Side-chain preferences of a nanobody against an LptE family protein

The target was a bacterial protein of the LptE family, whose best-known members help deliver lipopolysaccharide to the outer membrane.

Target sequence: MRKIIVISFLALISFSSCLRYSFTGASIPPGVNTIYIPFFADRSRSGLGDLSDRLNRILIDRFINQSKLQLASSEEDADAILDGFISSYSNRPFSIGGNEQADQNQVQITVSASFLYTSNSEPEWDKPFNGSFTFDPTEDPISGEQSAADEALEQIANSMFNDAVSNW

The binder was a nanobody (VHH) with this starting sequence: QLQLVESGGGLVQAGGSMRLSCAASGFTGHWPMGWHRQAPGKQRELVAKIYYGKTSYDDSVKGRFTISRDNTKNTVYLQMNSLKVEDTAVYYCAAGLWYYDPDFDYWGQGTQVTVSS

A model of the two together, with the target as the first chain:
Amino acid sequence: MRKIIVISFLALISFSSCLRYSFTGASIPPGVNTIYIPFFADRSRSGLGDLSDRLNRILIDRFINQSKLQLASSEEDADAILDGFISSYSNRPFSIGGNEQADQNQVQITVSASFLYTSNSEPEWDKPFNGSFTFDPTEDPISGEQSAADEALEQIANSMFNDAVSNW
Amino acid sequence: QLQLVESGGGLVQAGGSMRLSCAASGFTGHWPMGWHRQAPGKQRELVAKIYYGKTSYDDSVKGRFTISRDNTKNTVYLQMNSLKVEDTAVYYCAAGLWYYDPDFDYWGQGTQVTVSS
């Protein structure tokens, strides 16, 4: 009898703690199941030709393939909208540990984005997201830069997703 | 290549109506856009803004002015009804990167609206 009471009390404490963590102050509209993600244009003038395609594939992977959200065909059919553009891209020597020549290059990317629910009167947020990654420019520099850009874009997509769901 | 061109301004009697148009060239996709005005001797103030059909208005124009966008023509409108002498100003079309930043990045040259009593 005492062991059953203790187990029930521990269960009640656990449920109360979960409920407390649910009260973040954010309102989550019921029935948010679909998201519209239009193509993010590359406004960085990087000359990399495929940066937008890479970002859009990574955004679809993070928001659709790794969540319960479904992709909407239009803004009219969506519960939420994620829209934006690539605002900057750089690939610069990155010095580690004080040698006179850079050991690596750093890719830095900024994507500007807004997130909104179609039922709400104003966007939830709009802001820049930054990602960066280094690669060895003396190895295969083309594939190294592409891999570093993908890593930077994945950081950006993860940050966007975390911010979008932080109000859920 | 990015350009905003206002039209539709002029002289109107108090209580009248007027529609301003802003042709937006080179602004592909959805951009936060708005109308600002500057009365003589006053600072430029936001009148209305629109983004994905979400609209916001200055309190002095709520219920009288309506902002809208025609995405097929890439044109933003400001329908101004029940005009008052206090609405006399140069009206500017603007577009920006940030919905929550009133300092838009791109501006038209403005169109004069004069409301006579």
């Amino acid at each position: 009898m005492r062991k059953i009471i203790v187990i029930s009390f521990l269960a009640l404490i656990s449920f109360s703690s979960c409920l407390r963590y649910s009260f973040t102050g954010a309102s989550i509209p019921p029935g948010v199941n679909t998201i519209y993600i239009p193509f993010f244009a590359d406004r960085s003038r990087s000359g990399l030709g495929d940066l937008s395609d890479r970002l859009n594939r990574i955004l679809i992977d993070r928001f659709i393939n790794q969540s319960k959200l479904q992709l909407a065909s239009s803004e009219e059919d969506a519960d939420a909208i994620l829209d934006g553009f690539i605002s900057s891209y750089s690939n610069r020597p990155f010095s580690i540990g004080g040698n006179e020549q850079a050991d690596q290059n750093q890719v830095q990317i900024t994507v500007s984005a807004s997130f909104l629910y179609t039922s709400n009167s104003e966007p939830e947020w709009d802001k820049p997201f930054n990602g960066s990654f280094t690669f060895d420019p003396t190895e295969d520099p083309i594939s190294g830069e592409q891999s570093a850009a993908d890593e930077a874009l994945e950081q950006i997509a993860n940050s966007m997703f975390n911010d979008a769901v932080s109000n859920w | 290549q990015l350009q905003l061109v206002e039209s539709g301004g002029g002289l109107v009697q108090a209580g009248g109506s007027m529609r301003l148009s802003c042709a937006a060239s080179g602004f592909t996709g959805h951009w936060p856009m708005g109308w600002h005005r500057q009365a003589p001797g006053k600072q430029r103030e936001l009148v209305a803004k629109i983004y994905y059909g979400k609209t916001s208005y200055d309190d002095s124009v709520k219920g009288r002015f309506t902002i809208s966008r025609d995405n097929t023509k890439n044109t933003v409108y400001l329908q101004m009804n029940s005009l008052k002498v206090e609405d006399t100003a140069v009206y500017y079309c603007a577009a920006g990167l940030w919905y929550y930043d009133p300092d838009f990045d791109y501006w038209g040259q403005g169109t004069q609206v004069t409301v006579s009593s």

Residues are numbered sequentially along each chain, without an antibody numbering scheme. The site on the target spanned strands bearing Ile81, Asp83, Phe85, Ser112, Ser114, Leu116 and Asp126 to Pro128. It also took in Glu75 on a helix, Arg43 in a loop, and another loop running from Asn120 to Pro123.

The starting nanobody met this surface with His30 and Trp31 in CDR1, Tyr51, Tyr52 and Lys54 in CDR2, and Leu97 to Tyr100 in CDR3. Each variant was compared with the template, meaning the best design up to that point. However plausible they seem, the structures and binding effects described here were computed, and none was measured.

1. Relative to the starting template, K54F was predicted to bind better. In CDR2, Lys54 had hydrogen-bonded to the backbone of target Thr118 and Asn120 and rested against Ser121. Phenylalanine gave up those bonds but stayed against Asn120 and Ser121 while reaching Leu116, Glu122 and Pro123. Binder His30 also settled against target Glu75. The nonpolar surfaces of leucine and proline plausibly suited a hydrophobic ring better than a charged amine. K54F was carried forward.

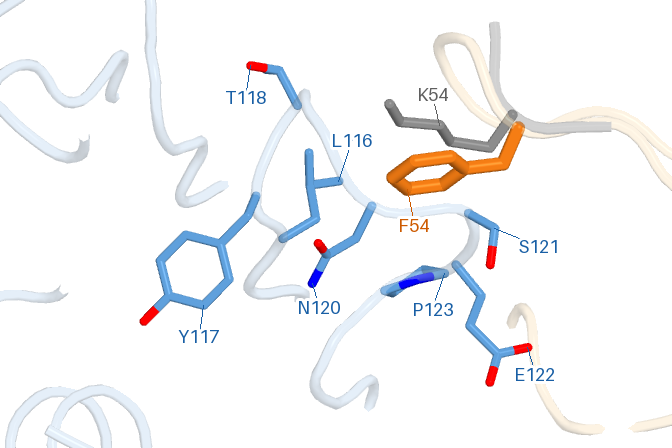
K54F beside target Leu116 and Asn120 to Pro123, with the old side chain in gray, the new one in orange and target residues in blue. These views use one predicted model apiece and draw its polar contacts as dashes; some don't hold up in repeat predictions, and the text doesn't count them.

2. The L97D variant's predicted affinity for the target increased. Leu97 in CDR3 had leaned on target Phe85. Aspartate preserved that contact and added a salt bridge to target Arg43. The gain probably came from placing a negative charge within reach of the arginine, using a side chain of similar shape. L97D joined K54F in the template.

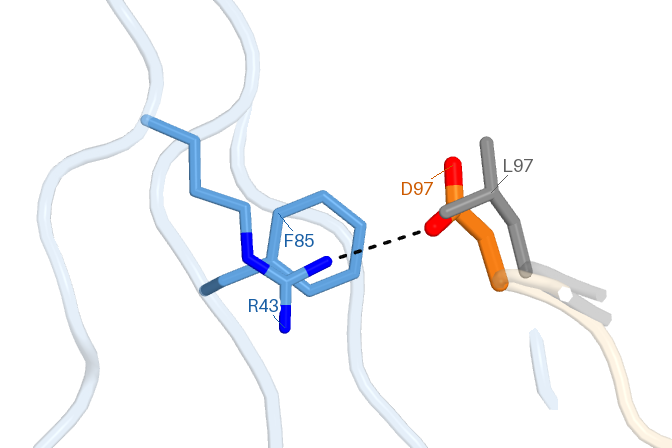
L97D with target Arg43 and Phe85.

3. The modelled complex between the target and the W31E variant was far weaker than the template's. Trp31 in CDR1 had lain against target Arg43, and glutamate replaced this contact with a salt bridge. Meanwhile, binder His30 lost both its hydrogen bond and its packing with target Glu75. An aromatic face is a good partner for arginine, and the new charge pair apparently could not make up for losing both the ring and the neighboring contacts. Trp31 stayed.

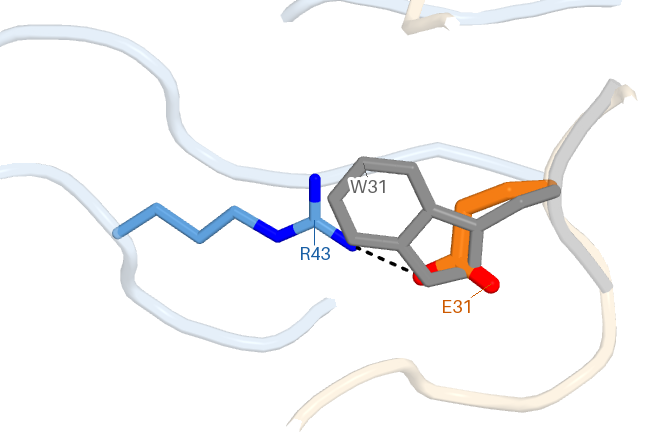
W31E next to target Arg43.

4. In this model, W98G appeared to leave the binder no better or worse at binding the target. Trp98 in CDR3 had covered target Ser112, Asp126, Lys127 and Pro128, whereas glycine only grazed Asp126. However, binder Tyr99 gained contact with target Asp126, and binder Tyr100 with target Trp125 and Asp126. Glycine's flexibility may have let these neighbors move in and compensate. The template kept Trp98.

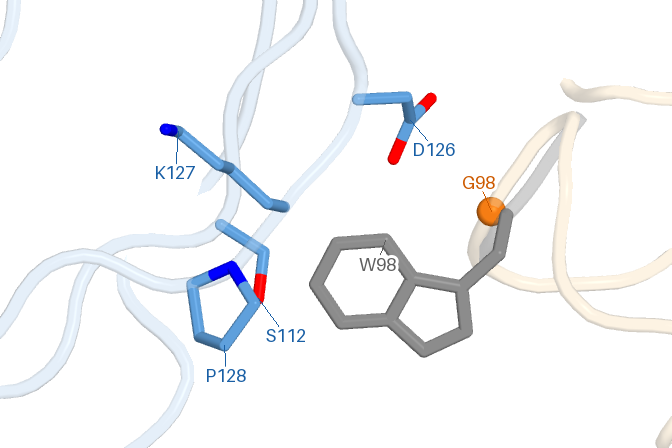
W98G with target Ser112 and Asp126 to Pro128.

5. Compared with the template, W31Y was predicted to bind worse. Like tryptophan, tyrosine lay against target Arg43, and it added a hydrogen bond to that residue, but binder His30 no longer rested against target Glu75. The computed penalty was milder than with glutamate, which suggested that an aromatic ring was useful here and that the larger one supported CDR1 best. The mutation was not kept.

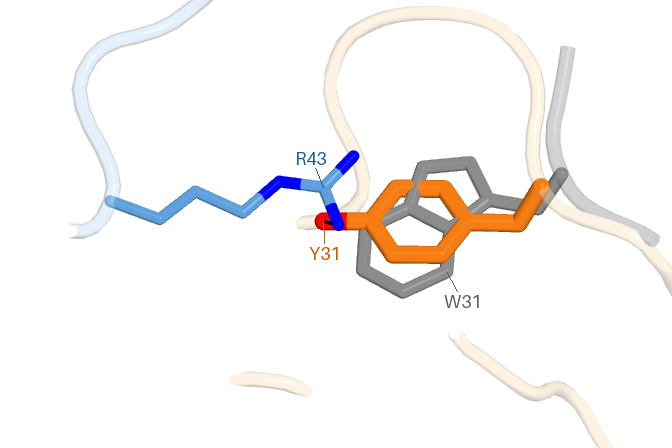
W31Y beside target Arg43.

6. The Y100W variant's computed affinity was roughly maintained. In the template, Tyr100 of CDR3 touched target Glu122 and Pro123, hydrogen-bonded to the Pro123 backbone, and used its own backbone to bond to Asp126. Tryptophan kept the Glu122 contact and the bond to Asp126, while trading the Pro123 interactions for packing against Asp126. The exchange seemed about even, and the template was unchanged.

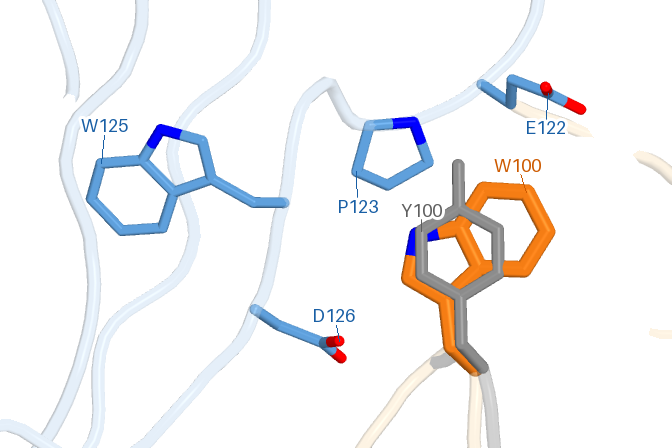
Y100W among target Glu122, Pro123, Trp125 and Asp126.

7. The Y100H variant was predicted to form a tighter complex than the template. Histidine lost tyrosine's contact with target Glu122 and its hydrogen bond to the Pro123 backbone. It nevertheless fitted against Pro123 and Asp126, kept the backbone bond to Asp126, and added a side-chain hydrogen bond to the same residue. A compact polar ring was probably better placed to engage this aspartate than either larger ring. Y100H entered the template alongside K54F and L97D.

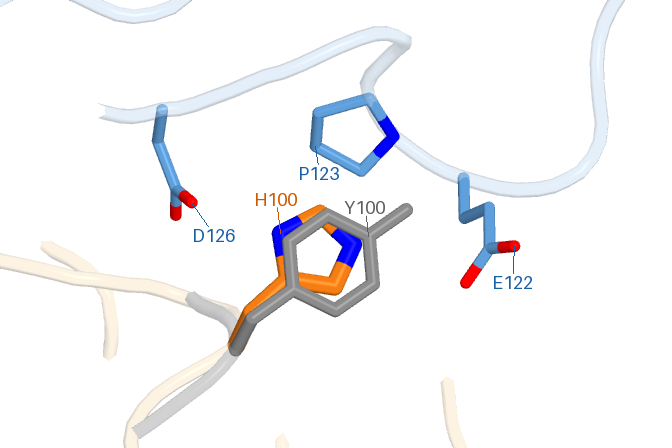
Y100H with target Glu122, Pro123 and Asp126.

8. In the model, W31D left the nanobody far worse at binding the target. Aspartate exchanged tryptophan's packing against target Arg43 for a salt bridge, and binder His30 again lost its hold on target Glu75. Binder His100 also slipped off target Pro123, although binder Tyr51 gained a hydrogen bond to target Ser114. Pairing with Arg43 had thus been favorable from position 97 and unfavorable from position 31, perhaps because here it cost a useful ring. Trp31 was retained.

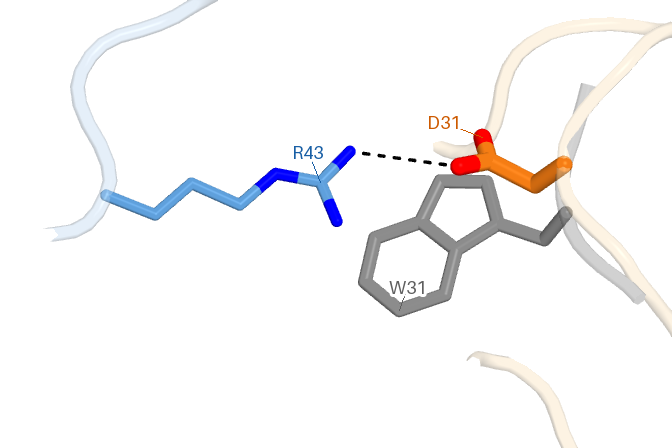
W31D next to target Arg43.

9. Relative to the template, F54L was expected to bind about the same. Leucine reproduced phenylalanine's contacts with target Leu116, Ser121, Glu122 and Pro123. It did not reach Asn120, and binder His30 lost its packing against target Glu75. This suggested that a hydrophobic side chain of moderate size was enough at position 54, aromatic or not. Phe54 remained in the template.

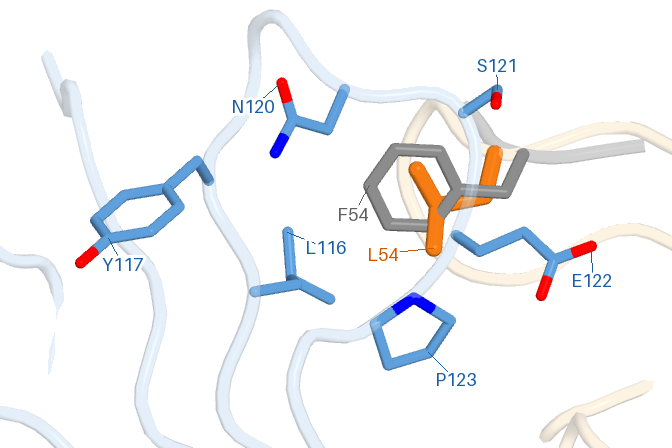
F54L beside target Leu116 and Asn120 to Pro123.

10. The Y52R variant's predicted affinity fell sharply. Tyr52 in CDR2 had nestled among target Glu75, Ile81, Asp83 and Leu116, with a hydrogen bond to Asp83. The arginine variant could not be placed reliably on the target, so its contacts were unknown. Although the nearby acids might seem to invite a positive charge, the site probably depended on a ring to cover its nonpolar residues while a hydroxyl met the aspartate. Tyr52 stayed.

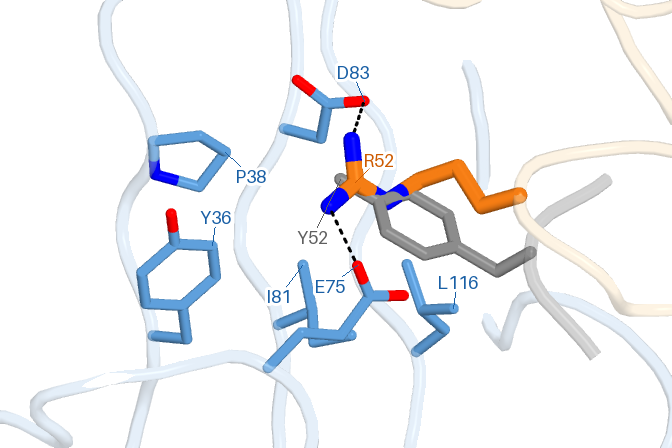
Y52R with target Glu75, Ile81, Asp83 and Leu116.

11. The complex with the H100G variant was expected to be less tight than the template's. Glycine preserved the backbone hydrogen bond to target Asp126, but lost histidine's side-chain bond to that residue and its packing against Pro123 and Asp126. The side chain therefore seemed to contribute something that the main chain alone could not supply. His100 was kept.

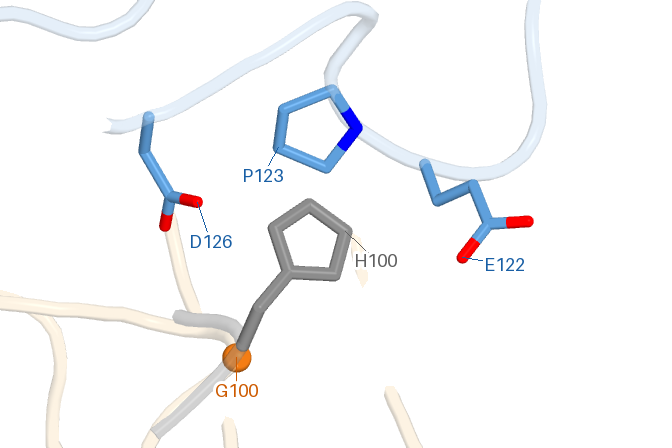
H100G near target Glu122, Pro123 and Asp126.

12. As modelled, W98Q made the nanobody much worse at binding the target. Glutamine touched target Asp126 but gave up tryptophan's contacts with Ser112, Lys127 and Pro128. Binder Tyr51 also lost contact with target Leu116 while gaining a hydrogen bond to Ser114. Loss of the ring was not a full explanation, since glycine had been tolerated in an earlier template. One possible difference was that the CDR3 neighbors gained no compensating contacts this time. The mutation was dropped.

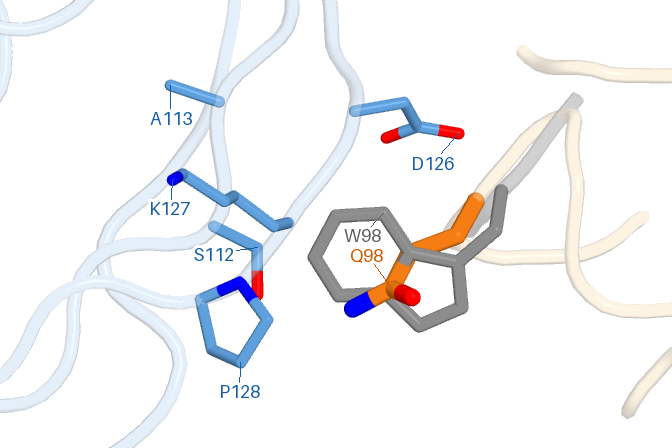
W98Q with target Ser112, Ala113 and Asp126 to Pro128.

13. Compared with the template, Y99K was predicted to bind far worse. Tyr99 in CDR3 had rested on target Pro123 and hydrogen-bonded through its backbone to Asp126. No dependable binding geometry emerged for the lysine variant. Aromatic rings often sit well against proline, so the tyrosine may have steadied this stretch of CDR3 in a way that a flexible, charged chain could not. Tyr99 remained.

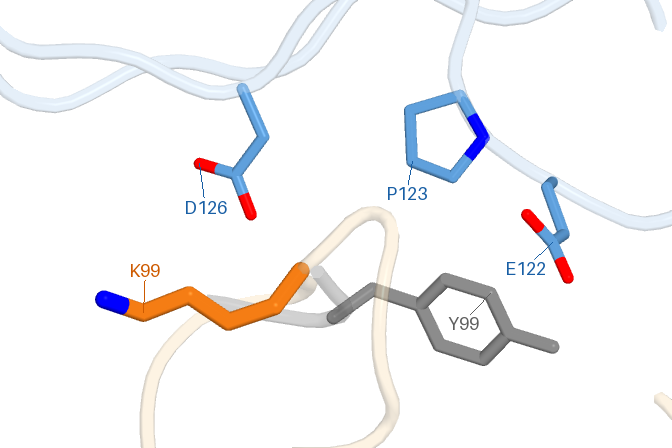
Y99K beside target Glu122, Pro123 and Asp126.

14. When W31Y was made in the template that now carried His100, computed affinity decreased. As in variant 5, tyrosine preserved tryptophan's contact with target Arg43 and added a hydrogen bond, while binder His30 lost its packing against target Glu75. F54L had lost that same packing at no evident cost, so the smaller ring itself may have mattered. The template kept Trp31.

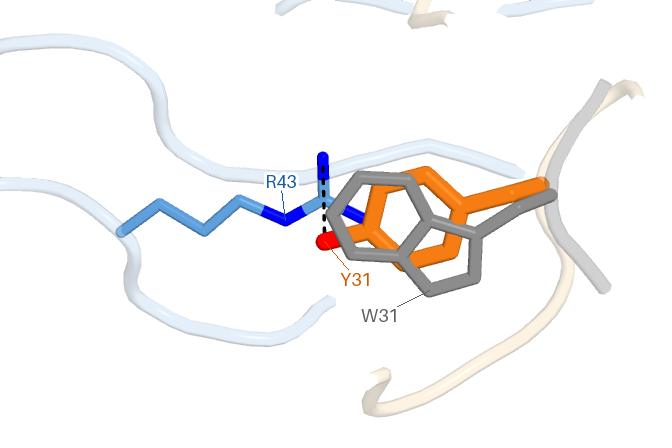
W31Y with target Arg43.

15. The modelled complex with the Y52K variant was far weaker than the template's. The mutation removed the tyrosine that had bonded to target Asp83 and fitted against Glu75, Ile81 and Leu116, and the resulting structure was too uncertain to assign new contacts. Together with Y52R, this suggested that charge complementarity could not replace the shape and hydrogen bonding of tyrosine. The template was unchanged.

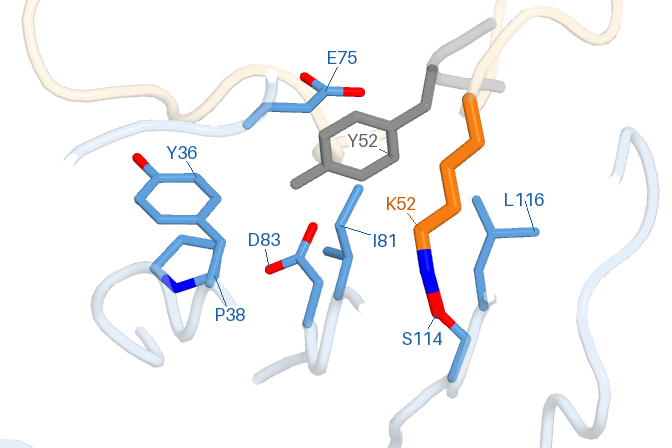
Y52K among target Glu75, Ile81, Asp83, Ser114 and Leu116.

16. In this model, F54W appeared to leave the binder far worse at binding the target. Tryptophan kept most of phenylalanine's contacts, reached target Tyr117 and Thr118, and hydrogen-bonded to the Asn120 backbone. It lost Pro123, however, and binder His30 no longer lay against target Glu75. Phenylalanine and leucine had both touched Pro123 while lysine had not, so the bulkier ring may have been forced out of the preferred position. The contacts alone did not explain the size of the drop. Phe54 was retained.

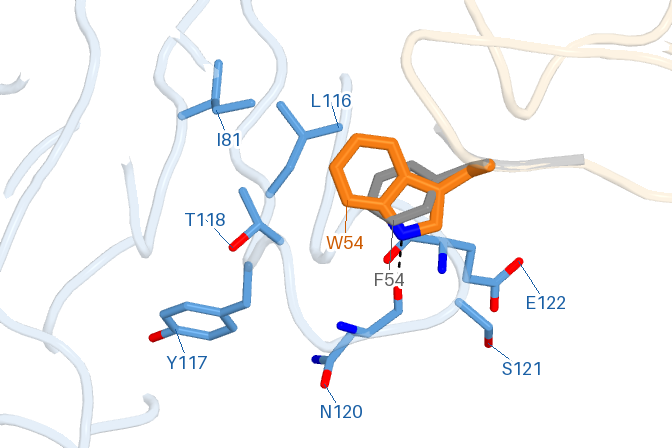
F54W beside target Leu116, Tyr117, Thr118 and Asn120 to Glu122.

The best design overall was K54F+L97D+Y100H. It was predicted to bind far better than the starting nanobody, and its interface was modelled with confidence.

Final sequence: QLQLVESGGGLVQAGGSMRLSCAASGFTGHWPMGWHRQAPGKQRELVAKIYYGFTSYDDSVKGRFTISRDNTKNTVYLQMNSLKVEDTAVYYCAAGDWYHDPDFDYWGQGTQVTVSS

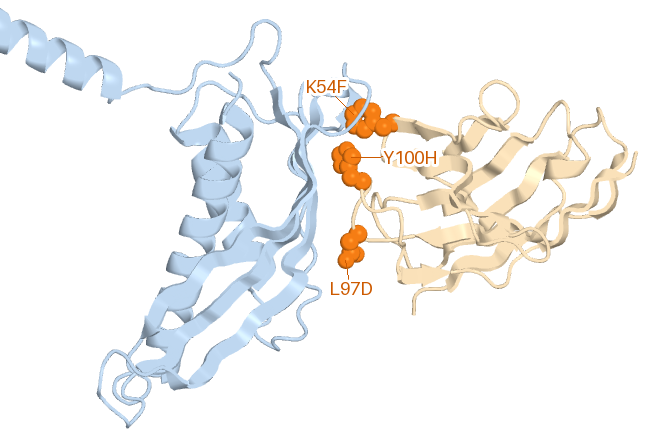
The whole final complex, with the target in pale blue, the binder in pale orange and the side chains of K54F+L97D+Y100H as orange spheres.

For this target, the predictions favored aromatic packing combined with well-placed polar partners. In CDR1, that meant tryptophan at position 31 against target Arg43, with the unvaried His30 bonded to target Glu75. In CDR2, it meant tyrosine at 52 against target Ile81, Asp83 and Leu116, and a medium-sized hydrophobic residue at 54, phenylalanine or leucine, spanning target Leu116 and Pro123. In CDR3, it meant aspartate at 97 to pair with target Arg43, tyrosine at 99 against target Pro123, and histidine at 100 to bond with target Asp126. Tryptophan suited position 98, although glycine did about as well in the template where it was tried.

The predictions most strongly disfavored acids at binder position 31, arginine or lysine at 52, tryptophan at 54, glutamine at 98 and lysine at 99, with smaller penalties for tyrosine at 31 and glycine at 100. Every replacement of an interface aromatic with a charged residue greatly weakened predicted binding, even where the target offered an opposite charge nearby.